# Designing a minibinder against a NUDIX domain-containing protein

The target is a NUDIX domain-containing protein from Flavobacteriaceae.

Target sequence: MQTKKYIRKSKLLAIKDSDILVLEKNKNSKRYVLAGGFLKKGESPEQALVREVQEETGVNLIAGDVKYYSSSMIIGKKKEEIRYYYLLLNNNLEFSNMEPQNFKSVKWVKWTKAMKYLNKHDKNTVERFYNHKI

Starting binder sequence: NPDELVSLNETVFDEDTGKTIPGTDKLTRSEAKLISSPSSLLLQEFFDEQMDRTIEIKKAGKDLTEEELRAELQKVADKFEKRVRPIVKKANQ

All structures and outcomes here are computational predictions for the binding interface, not measurements.

## Phe13 to Tyr, Ile55 to Met, Lys59 to Gln

Phe13 to Tyr, Ile55 to Met and Lys59 to Gln get a predicted call of no difference, so the starting design remains the parent sequence. On the binder's first strand, Tyr13 keeps the backbone hydrogen bonds to target Met73 and Ile75, and its hydroxyl can reach target Lys120. Binder Glu15, however, loses its salt bridge to that lysine, which may cancel any gain. Met55 trades target Tyr6 for Ile75, and position 59 makes no lasting contact.

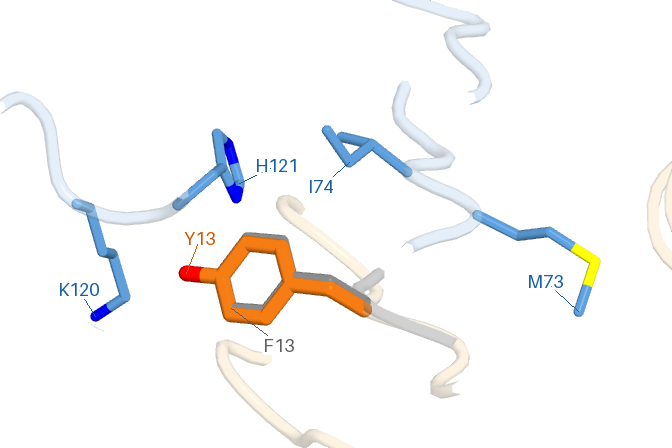
Phe13 to Tyr beside target Met73, Ile74, Lys120 and His121, with the old side chain gray, the new one orange and target residues blue. Here and below, any dashes link polar atoms that lie close in one sampled model; the text follows the consensus of the predictions, so the two can differ.

## Leu8 to Met, Asn9 to Ala, Leu73 to Ile

With Leu8 to Met, Asn9 to Ala and Leu73 to Ile, the mutant is predicted to be a worse binder. Met8 still rests on target Tyr68, and binder position 73 stays off the interface. Ala9 gives up the asparagine's hydrogen bonds to target Tyr69 and Arg128, a plausible cost of removing a polar side chain from this strand.

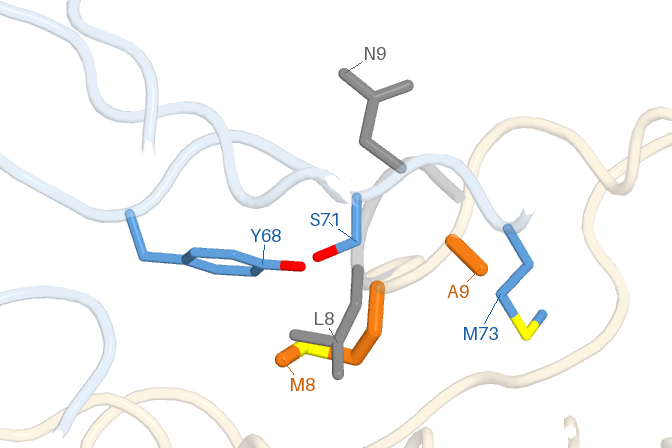
Asn9 to Ala and Leu8 to Met near target Tyr68, Ser71 and Met73, with the old binder laid onto the new pose.

## Glu10 to Leu, Phe13 to His, Gly23 to Ile

In the modelled complex, the variant with Glu10 to Leu, Phe13 to His and Gly23 to Ile binds more favorably and becomes the parent sequence. Glu10 meets only target Ser71, whereas Leu10 also covers Ser72 and Met73, whose nonpolar side chain probably suits leucine better than a carboxylate. His13 preserves the strand pairing and exchanges target Lys120 for Asn124. Ile23 has no steady contact. No edit can be credited alone.

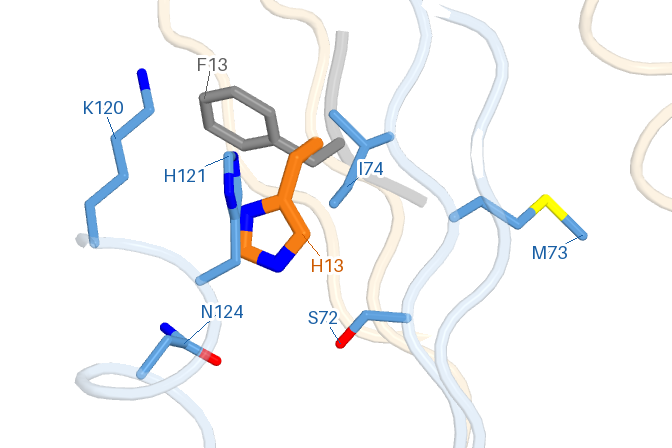
Phe13 to His among target Met73, Ile74, Lys120, His121 and Asn124.

## Val12 to Met, Ser36 to His, Ile55 to Phe

Carrying Val12 to Met, Ser36 to His and Ile55 to Phe, the binder is predicted to underperform the parent sequence by a wide margin. Met12 adds contact with target Ile75, and His36 stays against target Tyr68. In the binder's second helix, Ile55 touches target Tyr6, Ile75 and Glu80, but Phe55 keeps only Glu80. A rigid ring may fit this spot poorly.

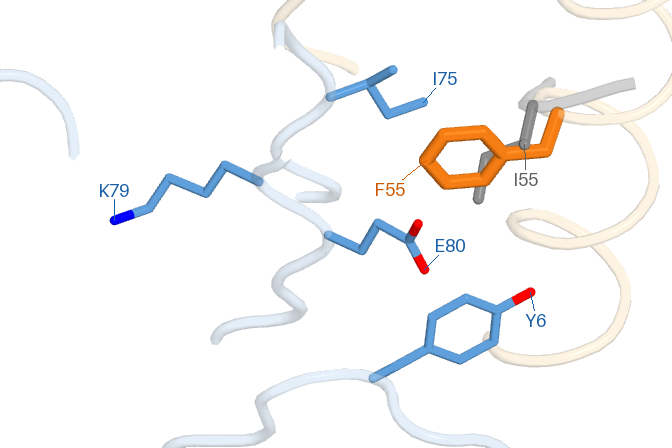
Ile55 to Phe near target Tyr6, Ile75, Lys79 and Glu80.

## Leu10 to Glu, His13 to Val, Gln50 to Phe

For Leu10 to Glu, His13 to Val and Gln50 to Phe, the computed call is far worse. Glu10 loses target Ser71 and Ser72 and brings a charge back beside Met73. Val13 holds the backbone pairing but no longer reaches target Asn124. Phe50 gains packing on target Met73, which apparently cannot offset the reduced coverage along the strand.

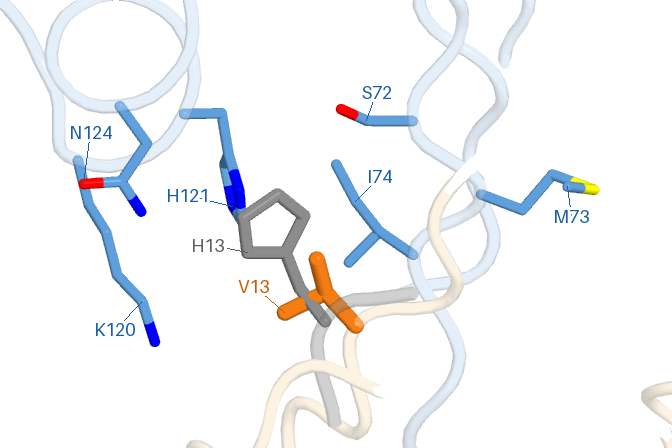
His13 to Val beside target Ile74, His121 and Asn124.

## Leu10 to His, Leu41 to Thr, Gln44 to Tyr

Leu10 to His, Leu41 to Thr and Gln44 to Tyr are probably neutral together, according to the prediction. His10 retains only target Ser71, and the shorter Thr41 leaves target Ser44. Tyr44 gives up a hydrogen bond to the backbone of target Glu43 but forms one with Arg8 and packs against it. The gains and losses may balance.

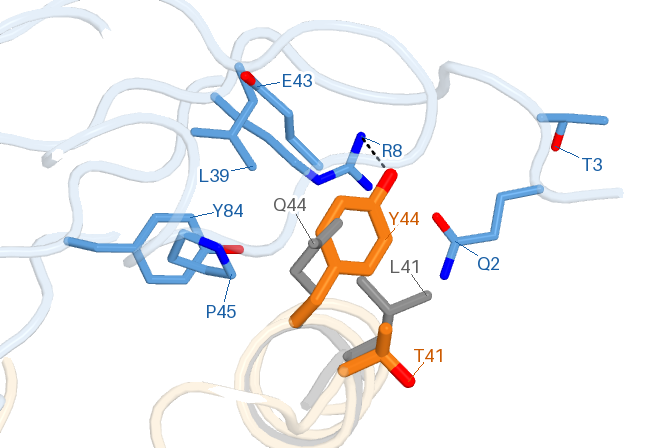
Gln44 to Tyr and Leu41 to Thr near target Arg8, Leu39, Glu43 and Pro45.

## Asp14 to Ser, Leu43 to Trp, Met51 to Lys

When modelled with the target, the mutant with Asp14 to Ser, Leu43 to Trp and Met51 to Lys binds much less favorably, and its pose shifts. Position 14 only grazes the target, and Trp43 keeps the leucine's partners. Lys51 loses target Tyr6, Ile75, Glu81 and Ile82. A charge in this largely nonpolar patch is a likely cause, though the tryptophan's bulk could contribute.

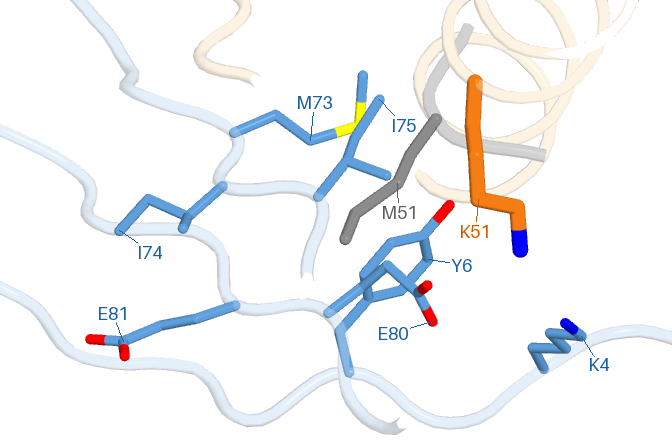
Met51 to Lys among target Tyr6, Met73, Ile75 and Glu80.

## Leu10 to Phe, Glu15 to Ala, Gln50 to Val

This binder, with Leu10 to Phe, Glu15 to Ala and Gln50 to Val, is expected to match the parent sequence. Phe10 and Val50 both lie on target Met73. In the loop after the first strand, Ala15 sheds the glutamate's contacts with target Ile74 and His121 but keeps the backbone bond to Ile75. The glutamate side chain seems dispensable here, unless the other edits compensate.

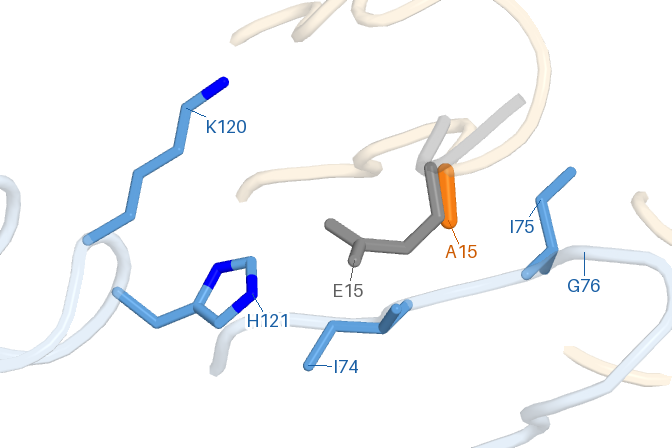
Glu15 to Ala beside target Ile74, Ile75, Lys120 and His121.

## Leu8 to Pro, Leu43 to Lys, Phe47 to Met

Leu8 to Pro, Leu43 to Lys and Phe47 to Met receive a predicted call of far worse. Pro8 nearly loses target Tyr68, and proline generally suits strands poorly. Lys43 forms a salt bridge with target Glu46 and a hydrogen bond with Tyr86, but abandons Pro45 and Tyr68. Met47 also leaves Tyr68 while reaching target Met73, Ile82 and Tyr84. The new contacts may not repay the lost packing around Tyr68.

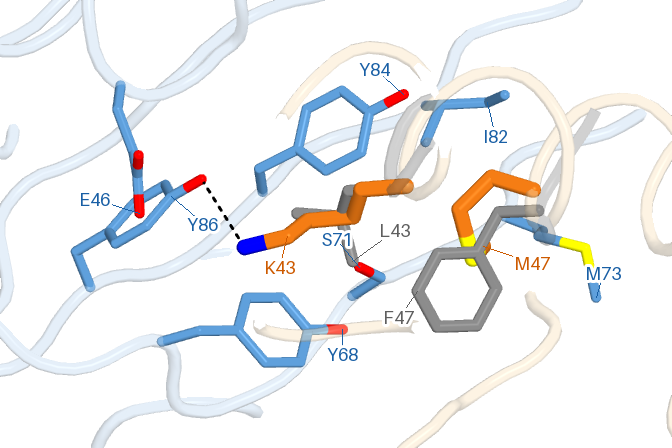
Phe47 to Met and Leu43 to Lys near target Glu46, Tyr68, Met73, Tyr84 and Tyr86.

## Leu41 to Phe, Asp48 to Gly, Met51 to Phe

Leu41 to Phe, Asp48 to Gly and Met51 to Phe make what is predicted to be a far worse binder. It has no reliable pose, so its contacts cannot be read. Glycine removes the group that forms a salt bridge with target Arg8 and may loosen the second helix. The rings may also crowd the sites by target Ser44 and Met73.

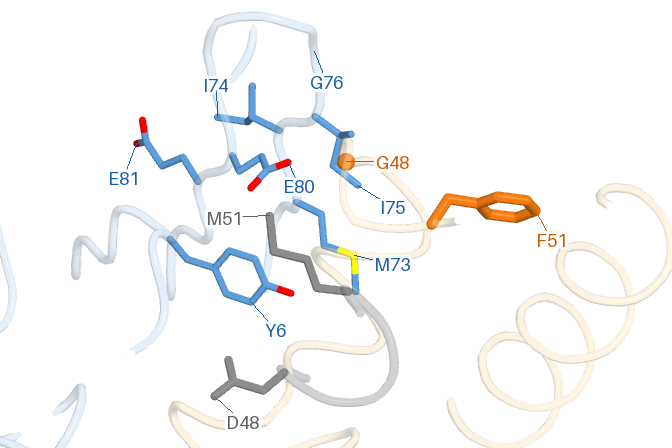
Met51 to Phe and Asp48 to Gly near target Tyr6, Met73 and Ile75, with the mutant laid onto the earlier design's pose.

## Asp16 to Thr, Ser36 to Tyr, Asp52 to Asn

In the computed complex, the variant with Asp16 to Thr, Ser36 to Tyr and Asp52 to Asn binds much less favorably. Both aspartates lose a hydrogen bond: Asp16 to the backbone of target Lys77, and Asp52 to target Tyr6. Their replacements are weaker acceptors, which may explain this. Tyr36, in the first helix, adds bulk against target Tyr68 without finding another partner.

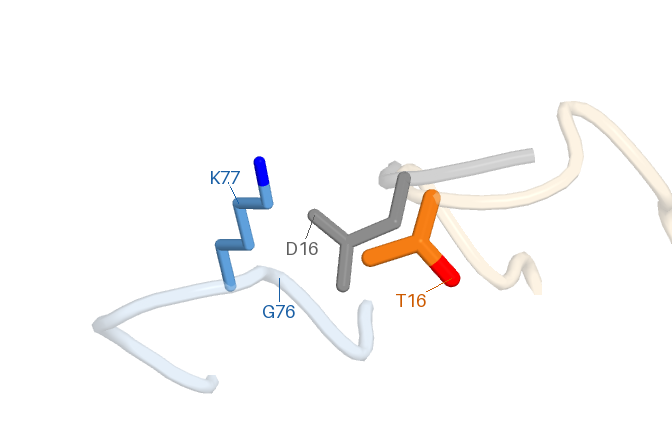
Asp16 to Thr beside target Gly76 and Lys77.

## Thr20 to Val, Ser36 to Thr, Ser39 to Asp

With Thr20 to Val, Ser36 to Thr and Ser39 to Asp, the binder is predicted to outperform the parent sequence, and all three edits are carried forward. In the loop before the second helix, Ser39 only brushes the target, whereas Asp39 hydrogen-bonds to target Gln47. Thr36 stays compact against target Tyr68, and Val20 still only skims target Asn124. The new bond is the most visible gain, but its effect is not isolated.

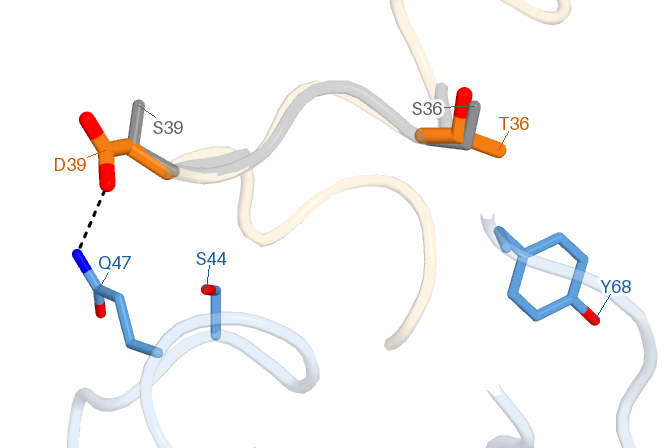
Ser36 to Thr and Ser39 to Asp near target Ser44, Gln47 and Tyr68.

## Glu15 to Arg, Asp39 to Ile, Ile55 to Phe

The computed call on Glu15 to Arg, Asp39 to Ile and Ile55 to Phe is far worse, and no dependable pose emerges. Arginine would put a positive charge where Glu15 pairs with target Lys120, and isoleucine cannot hydrogen-bond to target Gln47 through its side chain. Phe55 again accompanies a large drop, which adds to the suspicion against it.

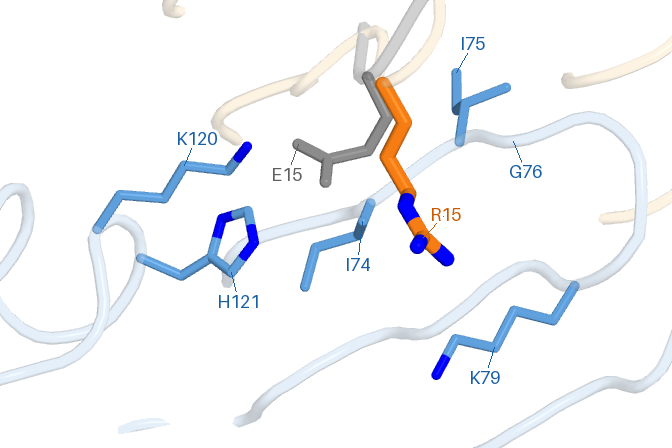
Glu15 to Arg near target Ile74, Lys79, Lys120 and His121.

## Ala32 to Phe, Gln50 to Leu, Met51 to Ala

Ala32 to Phe, Gln50 to Leu and Met51 to Ala amount to a probably neutral change in predicted binding. Ala51 keeps only target Tyr6 from the methionine's broad patch. Meanwhile Leu50 settles on target Met73, and Phe32 newly reaches target Tyr68. This added nonpolar packing may compensate, or position 51 may accept shrinking more readily than charge or bulk.

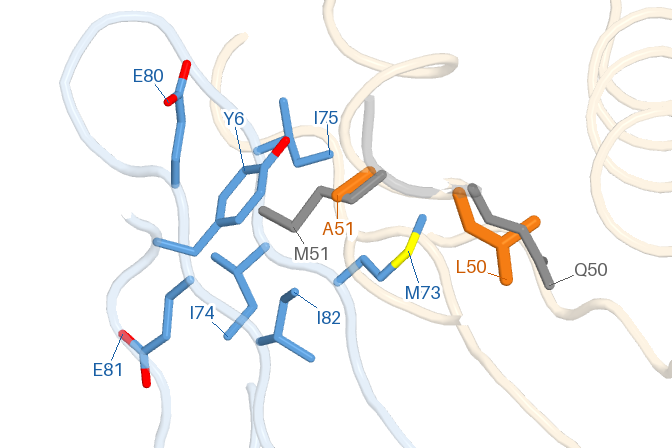
Met51 to Ala and Gln50 to Leu near target Tyr6, Met73, Ile75 and Ile82.

## Val12 to Ile, His13 to Tyr, Lys58 to Arg

Modelled against the target, the mutant with Val12 to Ile, His13 to Tyr and Lys58 to Arg binds about as favorably as the parent sequence. Ile12 sits more firmly on target Met73, and Arg58 keeps target Ile75. Tyr13 retains the histidine's contacts, adds target Ser72 and hydrogen-bonds to Asn124. The extra contacts bring no clear gain, suggesting that either ring serves here.

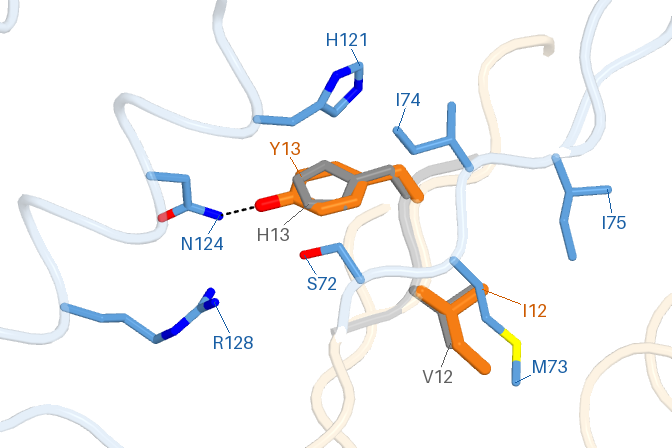
His13 to Tyr and Val12 to Ile near target Ser72, Met73, His121 and Asn124.

## Asp14 to Glu, Asp39 to Ala, Glu45 to Lys

Bearing Asp14 to Glu, Asp39 to Ala and Glu45 to Lys, the binder is expected to match the parent sequence. Positions 14 and 45 have little or no target contact. Ala39 loses the hydrogen bond to target Gln47, and binder Asp16 loses its bond to target Lys77. Neither bond therefore looks essential.

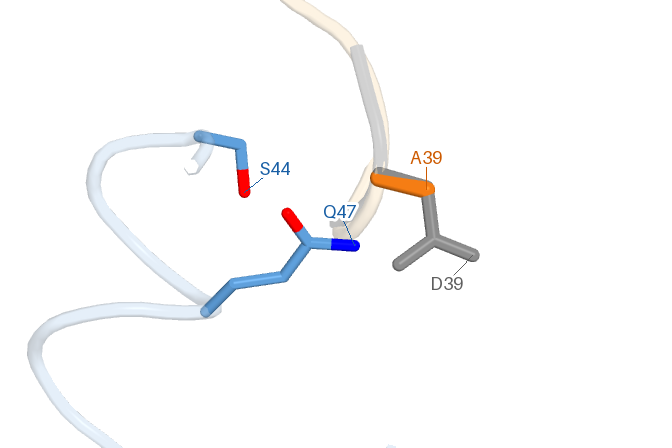
Asp39 to Ala beside target Ser44 and Gln47.

## Thr36 to Tyr, Phe47 to Lys, Met51 to Leu

Thr36 to Tyr, Phe47 to Lys and Met51 to Leu draw a predicted call of worse. Lys47 touches more of the target than phenylalanine does, but places a charge among target Met73, Ile82 and Tyr84. Leu51 exchanges target Glu80 and Glu81 for Ile82. Tyr36 stays on target Tyr68, and as before, a ring at this position coincides with a decline.

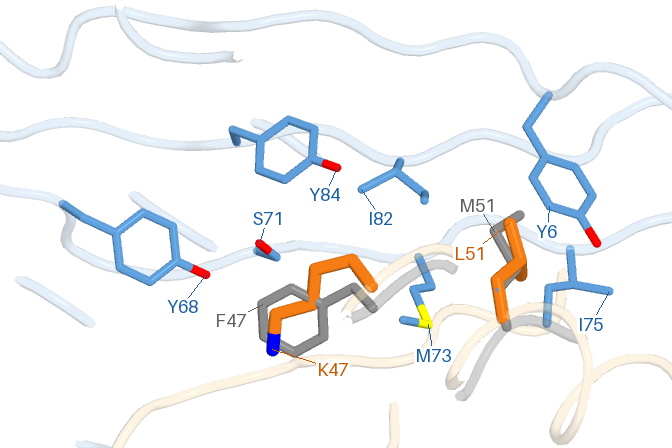
Met51 to Leu and Phe47 to Lys near target Tyr6, Met73, Ile82 and Tyr84.

## Glu15 to Phe, Asp39 to Thr, Gln50 to Asn

The mutant with Glu15 to Phe, Asp39 to Thr and Gln50 to Asn is computed to be a worse binder. Phe15 loses the polar bonds to target Lys120 and His121 and meets Lys79 instead. Thr39 drops the bond to target Gln47, while Asn50 touches target Met73. Since alanine is tolerated at both 15 and 39, awkward replacements may matter more than the missing bonds.

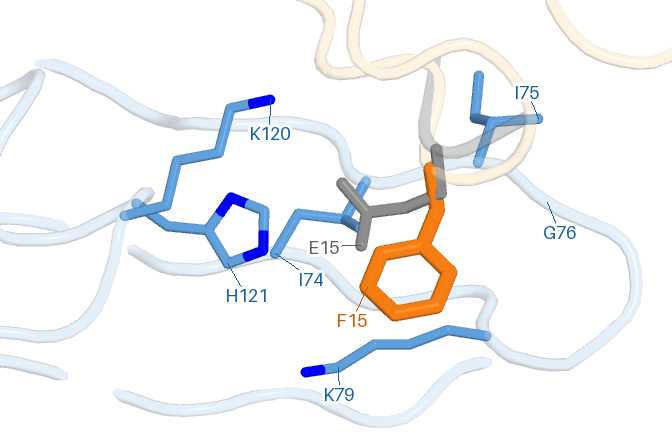
Glu15 to Phe near target Ile74, Lys79, Lys120 and His121.

## Asn9 to His, Asp14 to Gln, Gln44 to Lys

In the modelled complex, the variant with Asn9 to His, Asp14 to Gln and Gln44 to Lys binds about as favorably as the parent sequence. His9 keeps the pairing with target Ser71 and adds a backbone bond to Tyr68, while Gln14 stays peripheral. Lys44 brings a like charge close to target Arg8, and the contacts do not show why this is tolerated.

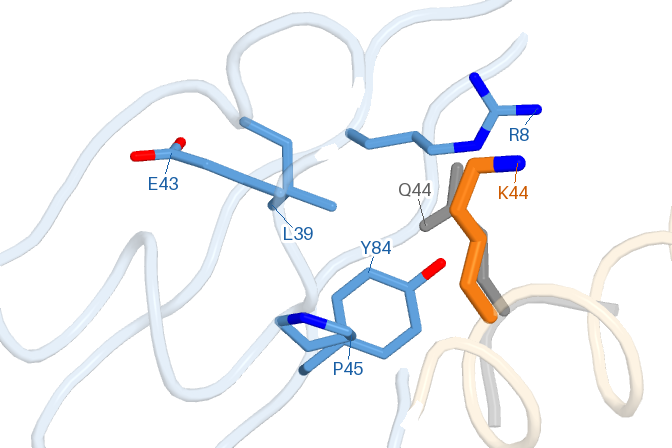
Gln44 to Lys near target Arg8, Leu39 and Pro45.

## The final design

The best design overall carries Glu10 to Leu, Phe13 to His, Thr20 to Val, Gly23 to Ile, Ser36 to Thr and Ser39 to Asp. It is predicted to bind far better than the starting design, with a confidently modelled interface.

Final sequence: NPDELVSLNLTVHDEDTGKVIPITDKLTRSEAKLITSPDSLLLQEFFDEQMDRTIEIKKAGKDLTEEELRAELQKVADKFEKRVRPIVKKANQ

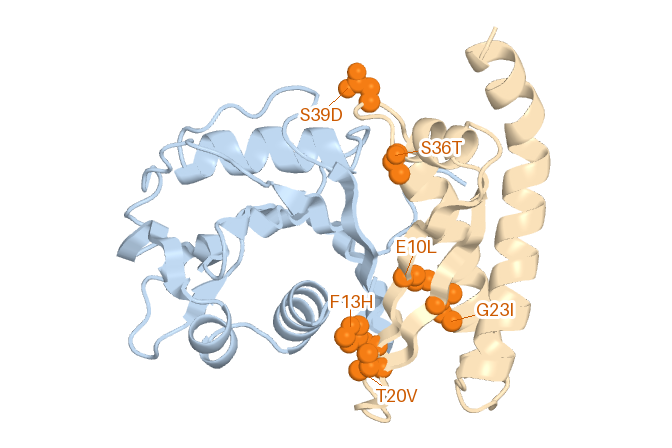
The whole final complex, with the target pale blue, the binder pale orange and side chains that differ from the start as orange spheres.

## What this target wants from a binder

The predictions favor a binder strand whose residues 9, 11, 13 and 15 pair through their backbones with target Ser71, Met73 and Ile75. Along it they favor an uncharged side chain such as leucine at 10, and histidine or tyrosine at 13. Glu15 complements target Lys120 and His121, although alanine is tolerated.

On the binder's second helix, they favor nonpolar Leu43, Phe47, Met51 and Ile55 against the target surface formed by Tyr6, Tyr68, Met73, Ile75, Ile82 and Tyr84. Binder Asp48 and Asp52 supply polar partners for target Arg8 and Tyr6. Position 36 appears to need a small side chain, and aspartate suits 39 without being required. Positions 14 and 44 accept some variety.

Because every mutant combines edits, the warnings are inferences. The predictions disfavor lysine at binder positions 43, 47 and 51, rings at 36, 51 and 55, arginine or phenylalanine at 15, proline at 8 and glycine at 48.